The target is CowN, the N(2)-fixation sustaining protein from Campylobacterales.

Target sequence: MSSIFINKGVEMMESEKSGGMDRYVTFERIDCFKNAHEVVSNALRVLEANPEMKNPFWEKFCSKIPDSFYSYTPQEDLLYLVCANVFYLEELFDEAEDEEGQAIMSRCEFECC

Starting antibody Fv, numbered sequentially along each chain: VH: QVQLQQSGAELVRPGTSVKISCKASGYTKPFFLMGWVKQRPGHGLEWIGDISPRFGRTNYNEKFKGKATLTADTSSSTAYMQLSSLTSEDSAVYFCATGRSRNYYWGQGTTLTVSS VL: DIQMTQSSSSFSVSLGDRTTITCKASEDGFGFVAWFQQKPGNAPRLLISGAKKLKTGVPSRFSGSGSGKDYTLSITSLQTEDVATYYCQQLDIFSRTFGGGTKLEIK

Structure prediction before any mutation:
Amino acid sequence: MSSIFINKGVEMMESEKSGGMDRYVTFERIDCFKNAHEVVSNALRVLEANPEMKNPFWEKFCSKIPDSFYSYTPQEDLLYLVCANVFYLEELFDEAEDEEGQAIMSRCEFECC
Amino acid sequence: QVQLQQSGAELVRPGTSVKISCKASGYTKPFFLMGWVKQRPGHGLEWIGDISPRFGRTNYNEKFKGKATLTADTSSSTAYMQLSSLTSEDSAVYFCATGRSRNYYWGQGTTLTVSS
Amino acid sequence: DIQMTQSSSSFSVSLGDRTTITCKASEDGFGFVAWFQQKPGNAPRLLISGAKKLKTGVPSRFSGSGSGKDYTLSITSLQTEDVATYYCQQLDIFSRTFGGGTKLEIK
């Protein structure tokens, strides 16, 4: 979301500085856990659509997906899994020619890793 | 542009410790993960471990647990590796390395010589 | 831990020849093997990732292949600047393992 709330009356002290900003200013303005969740969701979609790309690495990766992914409560453990495997995730999306996955992985790496 | 600059060569005695540094520059943000690699003639490259300061995590090759200790100072973008209880087997060139945005960057290497 | 074995420690080759360097993993199923080139006095340089993906700036005479436990790096039409030691590397979620290296020398 991103709602900034600028509506009348009461201004939030944390103004709406989201969108196009320097991610090193504050992590609270960038939802890195949601970014990590999106990366993993897209990786799973690509693997399901392309069974020939499954291999023991991806089996191990999937076994390490934390419960927070499945309960929709992403947190640091999921982000770490993503950041530690950027090269493999990038290669997965590139091999599948999956533009959405490529974009999400690049955004997550740039903003959050 | 992006550079990893390691501390200089070390000549040390057996039984002592040494701390090698690796400073990252040319980045607009801190490194996510810094890896360390040992290279001896005839033994190739051996992964020692890596550190991710933001996440409070370190990973070690089992062979190097107790030998290597990885730390970092994020304010100076510097990673450190301490090697303890040095023997002649620790004489090697040591590299730091990190990956970012499909690129892979290595330090220039630090030569450690352990000699009596 | 996973072991990566490069069966040949060195080759003497002629300029212009095709050369193939092999790497064998002790465990099956890692299709994501990287190949590095290292010249004397320098740090390694990434040539290939994902067993076959050539990195930007690497000459097209380099290629990689393999799956399962067996991987190869091929150099067609060897040039003088290709004289180096070549390492395969396997990246696992928990560890990174290098092969012992293969040194190419000109006859």

Nothing here was measured; every structure and outcome is a computed prediction.

## Variant 1

Owing to heavy-chain arginine 57 to leucine, with light-chain serine 49 to glutamine, glycine 50 to arginine and aspartate 92 to asparagine, the modelled complex weakened. Light-chain Arg50 gained a salt bridge to target Glu91, but Gln49 lacked serine's hydrogen bond to that glutamate, and neutral Asn92 gave up the salt bridge to target Lys60. The binder also shifted.

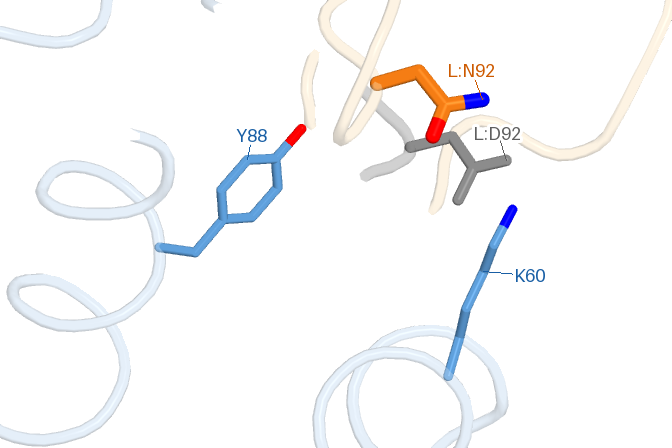
Light-chain aspartate 92 (gray) to asparagine (orange), with target Lys60 and Tyr88 (blue). In every panel, a dashed line is a polar contact in that particular model; the text follows the consensus of the predictions, so the two can differ.

## Variant 2

After heavy-chain lysine 29 to phenylalanine, arginine 57 to glutamate and glycine 99 to glutamine, with light-chain aspartate 92 to serine, the predicted interface was far less stable. The original residues had contacted target Phe110, Tyr80 and Lys60. This variant could not be placed reliably, leaving no new contacts to interpret.

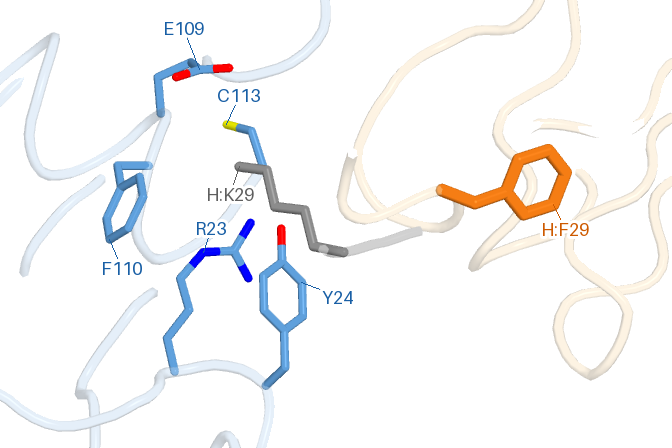
Heavy-chain lysine 29 to phenylalanine, overlaid on the earlier pose, with target Glu109, Phe110 and Cys113.

## Variant 3

With heavy-chain serine 101 to asparagine and light-chain aspartate 28 to methionine introduced, predicted affinity rose. Heavy-chain Asn101 kept the backbone hydrogen bond to target Glu109 but lost the side-chain one, while light-chain Met28 merely grazed target Pro56. These contacts hardly explain the gain, but the variant became the current lead.

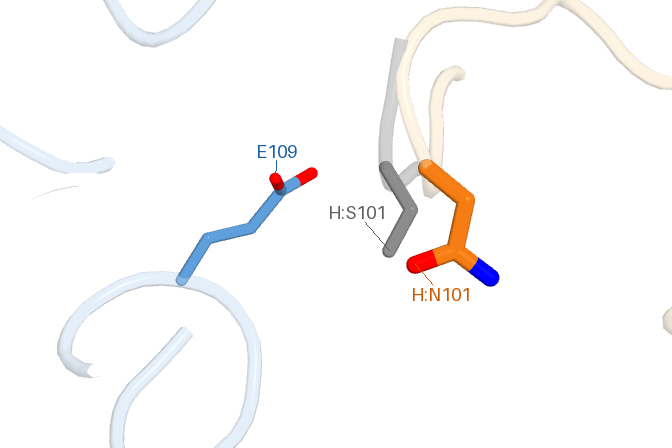
Heavy-chain serine 101 to asparagine, with target Glu109.

## Variant 4

Heavy-chain phenylalanine 32 to leucine and asparagine 103 to methionine, with light-chain phenylalanine 30 to arginine and phenylalanine 32 to aspartate, weakened the computed complex. Heavy-chain Phe32 had covered target Tyr80, Cys83, Ala84 and Cys113; the smaller leucine reached only Cys83. Light-chain Arg30 paired with target Glu91 and Glu95, but the binder moved and heavy-chain Arg102 lost target Asp94.

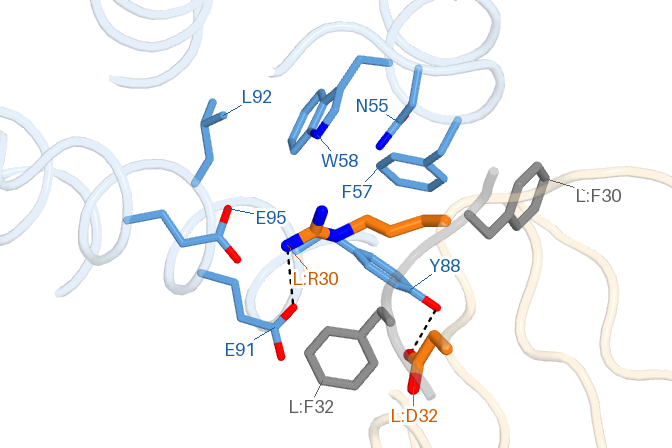
Light-chain phenylalanine 30 to arginine and phenylalanine 32 to aspartate, with target Phe57, Tyr88, Glu91 and Glu95.

## Variant 5

The interface after heavy-chain glycine 99 to tyrosine and light-chain phenylalanine 32 to asparagine was predicted to be more stable. Where glycine had scarcely reached target Phe87, tyrosine packed against it and hydrogen-bonded to target Glu90, plausibly filling unused space. Light-chain Asn32 released Phe87 but stayed against target Tyr88. Both substitutions were carried forward.

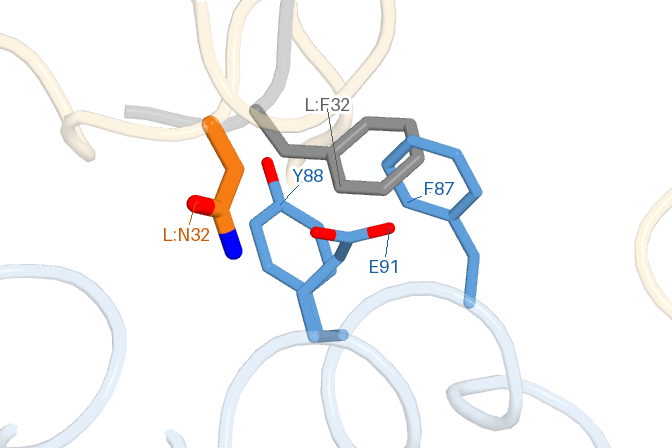
Light-chain phenylalanine 32 to asparagine, with target Phe87, Tyr88 and Glu91.

## Variant 6

With heavy-chain phenylalanine 55 to leucine and light-chain phenylalanine 30 to tyrosine, expected affinity fell. Light-chain Tyr30 preserved the contacts with target Asn55, Pro56 and Phe57. Heavy-chain Leu55 kept target Tyr80 but lost Glu76 and Leu79, and heavy-chain Asn59 lost its hydrogen bond to Tyr80, suggesting a looser grip on that helix.

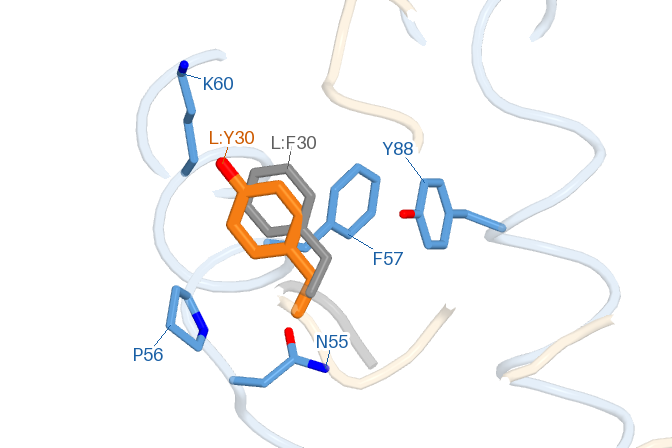
Light-chain phenylalanine 30 to tyrosine, with target Asn55, Pro56 and Phe57.

## Variant 7

Owing to heavy-chain phenylalanine 55 to leucine and arginine 102 to serine, the modelled complex weakened greatly. Leucine again missed target Leu79. Serine hydrogen-bonded to target Glu90 but could not replace arginine's salt bridge to target Asp94. Since the previous variant shared the leucine and suffered less, the missing charge probably mattered.

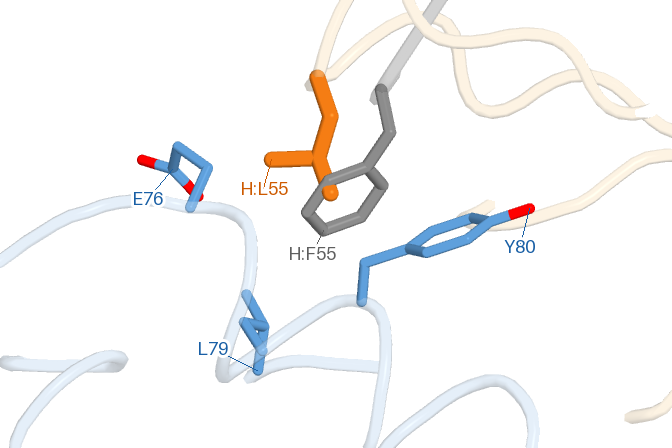
Heavy-chain phenylalanine 55 to leucine, with target Glu76, Leu79 and Tyr80.

## Variant 8

After heavy-chain leucine 33 to phenylalanine, arginine 54 to valine and arginine 57 to methionine, with light-chain leucine 91 to tyrosine, the computed interface was less stable. Heavy-chain Met57 and light-chain Tyr91 retained their predecessors' contacts, but heavy-chain Phe33 and Val54 found no steady partner. The binder shifted, and losing heavy-chain Arg54's bonds to target Glu76 and Cys112 may have contributed.

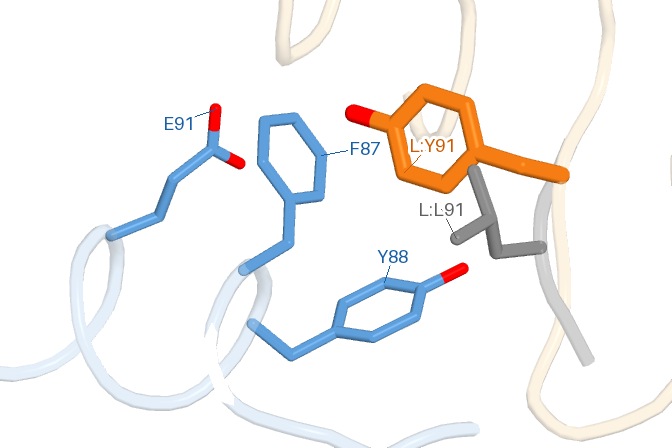
Light-chain leucine 91 to tyrosine, with target Phe87, Tyr88 and Glu91.

## Variant 9

With heavy-chain proline 30 to lysine and phenylalanine 32 to tryptophan introduced, predicted affinity dropped. Lysine lost proline's glancing contact with target Cys113. Tryptophan kept target Cys83, Ala84 and Cys113 but missed Tyr80, so the larger ring apparently fitted no better.

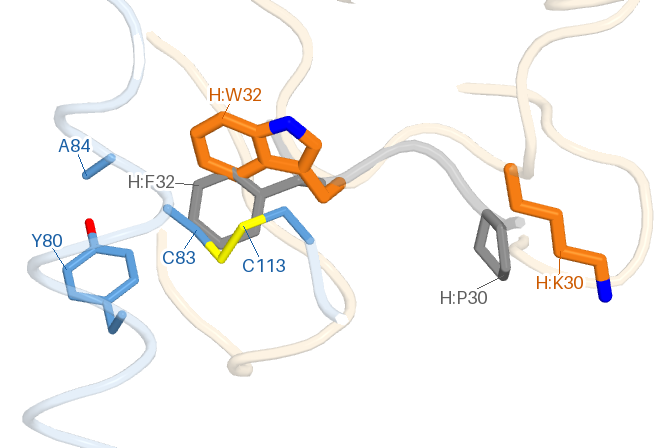
Heavy-chain phenylalanine 32 to tryptophan and proline 30 to lysine, with target Tyr80, Cys83, Ala84 and Cys113.

## Variant 10

Heavy-chain phenylalanine 55 to isoleucine and tyrosine 99 to phenylalanine, with light-chain phenylalanine 30 to tyrosine and asparagine 32 to phenylalanine, weakened the predicted complex. Lacking a hydroxyl, heavy-chain Phe99 could not hydrogen-bond to target Glu90, and heavy-chain Ile55 lost target Leu79. Light-chain Tyr30 exchanged a hydrogen bond to target Asn55 for one to Lys60, and light-chain Phe32 reached target Trp58, evidently without compensating.

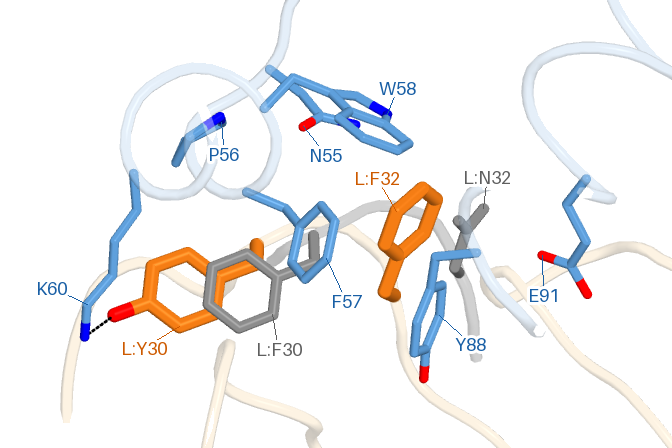
Light-chain phenylalanine 30 to tyrosine and asparagine 32 to phenylalanine, with target Phe57, Trp58, Lys60 and Tyr88.

## Variant 11

After heavy-chain tyrosine 99 to threonine and arginine 100 to valine, with light-chain methionine 28 to tyrosine and lysine 53 to tyrosine, the modelled interface was much less stable. The heavy-chain substitutions removed hydrogen bonds to target Glu90 and Cys113. Light-chain position 28 remained peripheral, while Tyr53 forfeited lysine's salt bridges to target Glu91 and Asp94, probably a poor trade against so acidic a surface.

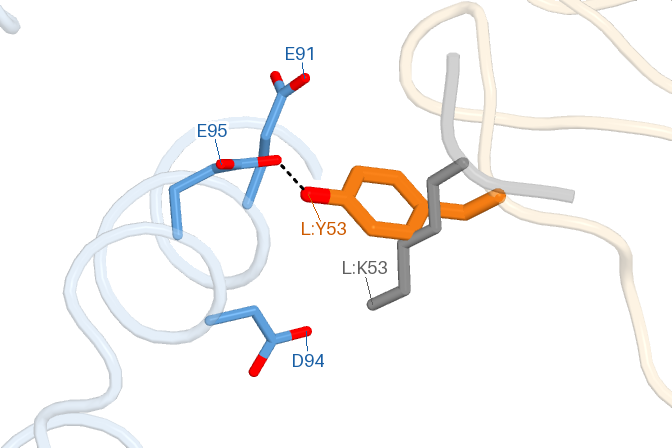
Light-chain lysine 53 to tyrosine, with target Glu91, Asp94 and Glu95.

## Variant 12

With heavy-chain lysine 29 to asparagine, phenylalanine 31 to glycine and arginine 100 to phenylalanine, plus light-chain isoleucine 93 to valine, computed affinity rose. The binder resettled against the target's C-terminus, perhaps helped by glycine's flexibility where phenylalanine had made no steady contact. Heavy-chain Asn29 packed against target Glu111 and Cys112, and heavy-chain Phe100 against target Glu109 and Phe110, each surrendering a hydrogen bond. Light-chain Val93 kept isoleucine's packing and added target Lys64 and a backbone hydrogen bond to target Asn85. This became the current lead.

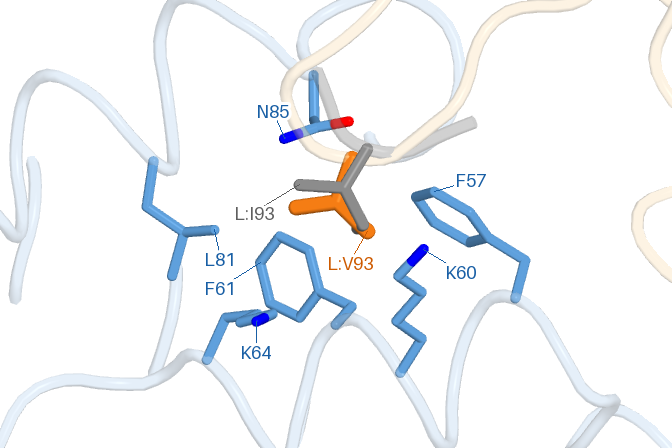
Light-chain isoleucine 93 to valine, with target Phe57, Lys60, Phe61, Lys64 and Asn85.

## Variant 13

Owing to heavy-chain tyrosine 27 to asparagine, phenylalanine 55 to leucine and arginine 102 to aspartate, with light-chain leucine 91 to methionine, the predicted complex weakened sharply. Heavy-chain Asp102 lost the salt bridge to target Asp94 and put negative charge beside target Glu90, a likely repulsion. The pose also changed, with heavy-chain Leu55 trading target Phe33 for Tyr80 and light-chain Met91 no longer packing against target Tyr88. Heavy-chain position 27 stayed out of contact.

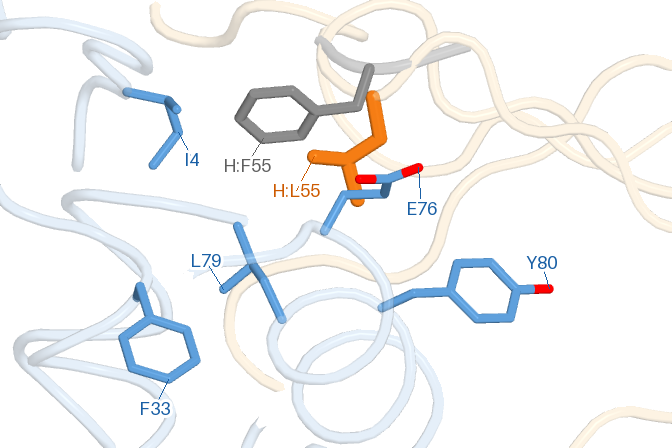
Heavy-chain phenylalanine 55 to leucine, with target Phe33, Glu76, Leu79 and Tyr80.

## Variant 14

After heavy-chain leucine 33 to isoleucine, arginine 54 to tyrosine and phenylalanine 55 to leucine, with light-chain leucine 91 to histidine, the modelled interface was more stable. Heavy-chain Ile33 lost a backbone hydrogen bond to target Cys113 but added packing against Cys83, while heavy-chain Asn29 gained hydrogen bonds to the target backbone at Phe110 and Glu111. These gains may have outweighed heavy-chain Tyr54's loss of arginine's contacts. Heavy-chain Leu55 again traded target Phe33 for Tyr80, and light-chain His91 preserved leucine's contacts. All four substitutions joined the current lead.

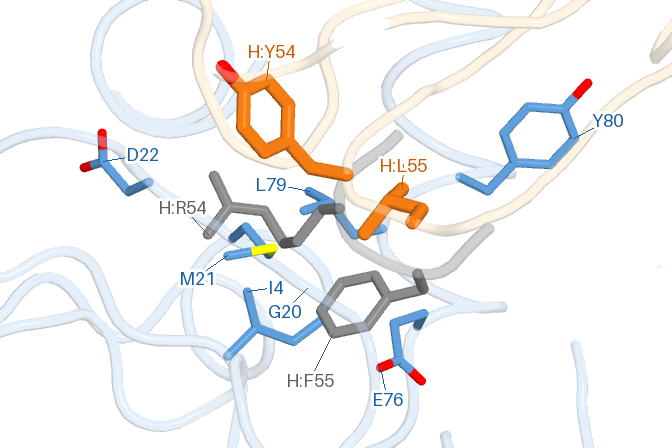
Heavy-chain phenylalanine 55 to leucine and arginine 54 to tyrosine, with target Glu76, Leu79 and Tyr80.

## Variant 15

With heavy-chain phenylalanine 32 to glutamine and serine 52 to alanine introduced, expected affinity fell steeply. Alanine still rested against target Tyr80, but glutamine lost the backbone hydrogen bond to target Cys113, and heavy-chain Asn29 lost its bonds to target Phe110 and Glu111. The phenylalanine may have supported the loop's shape, although neither substitution was tested alone.

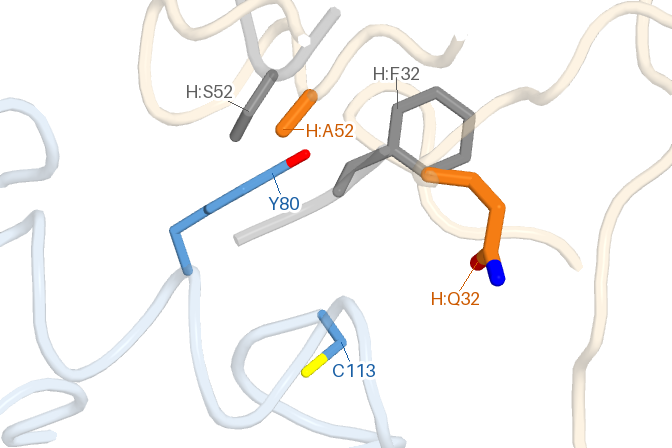
Heavy-chain serine 52 to alanine and phenylalanine 32 to glutamine, with target Tyr80 and Cys113.

## What the predictions favor

The best design was variant 14, which also carried the substitutions of variants 3, 5 and 12. It was predicted to bind far better than the starting antibody, with a confidently modelled interface.

Final sequence: VH: QVQLQQSGAELVRPGTSVKISCKASGYTNPGFIMGWVKQRPGHGLEWIGDISPYLGRTNYNEKFKGKATLTADTSSSTAYMQLSSLTSEDSAVYFCATYFNRNYYWGQGTTLTVSS VL: DIQMTQSSSSFSVSLGDRTTITCKASEMGFGNVAWFQQKPGNAPRLLISGAKKLKTGVPSRFSGSGSGKDYTLSITSLQTEDVATYYCQQHDVFSRTFGGGTKLEIK

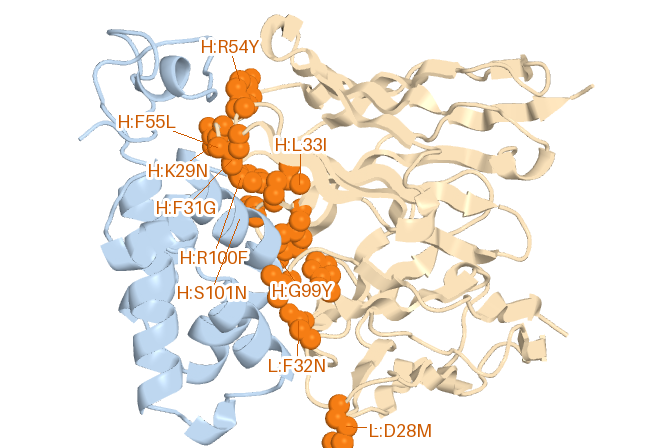
The final complex, with the target pale blue, the binder pale orange and side chains that differ from the start as orange spheres.

Because substitutions always came in groups, individual preferences remain inferences. The predictions favor positive charge at heavy-chain 102 and light-chain 53, facing target Glu90, Glu91, Asp94 and Glu95. Next to these, tyrosine at heavy-chain 99 offers a ring to target Phe87 and a hydroxyl to Glu90, while light-chain Asp92 complements target Lys60.

They also favor hydrophobic side chains at light-chain 30 and 93 around target Phe57, and at heavy-chain 33 and 55 and light-chain 94 around target Tyr80. Leucine at heavy-chain 55 appeared in both gains and losses, so its value is unsettled. The target's C-terminus was best served by heavy-chain Asn29, Gly31 and Phe32 hydrogen-bonding to its backbone, with heavy-chain Phe100 packed alongside.

The changes to avoid are removing or reversing those charges and replacing heavy-chain Phe32. Every variant that did so was predicted to bind less well, even when it gained salt bridges elsewhere.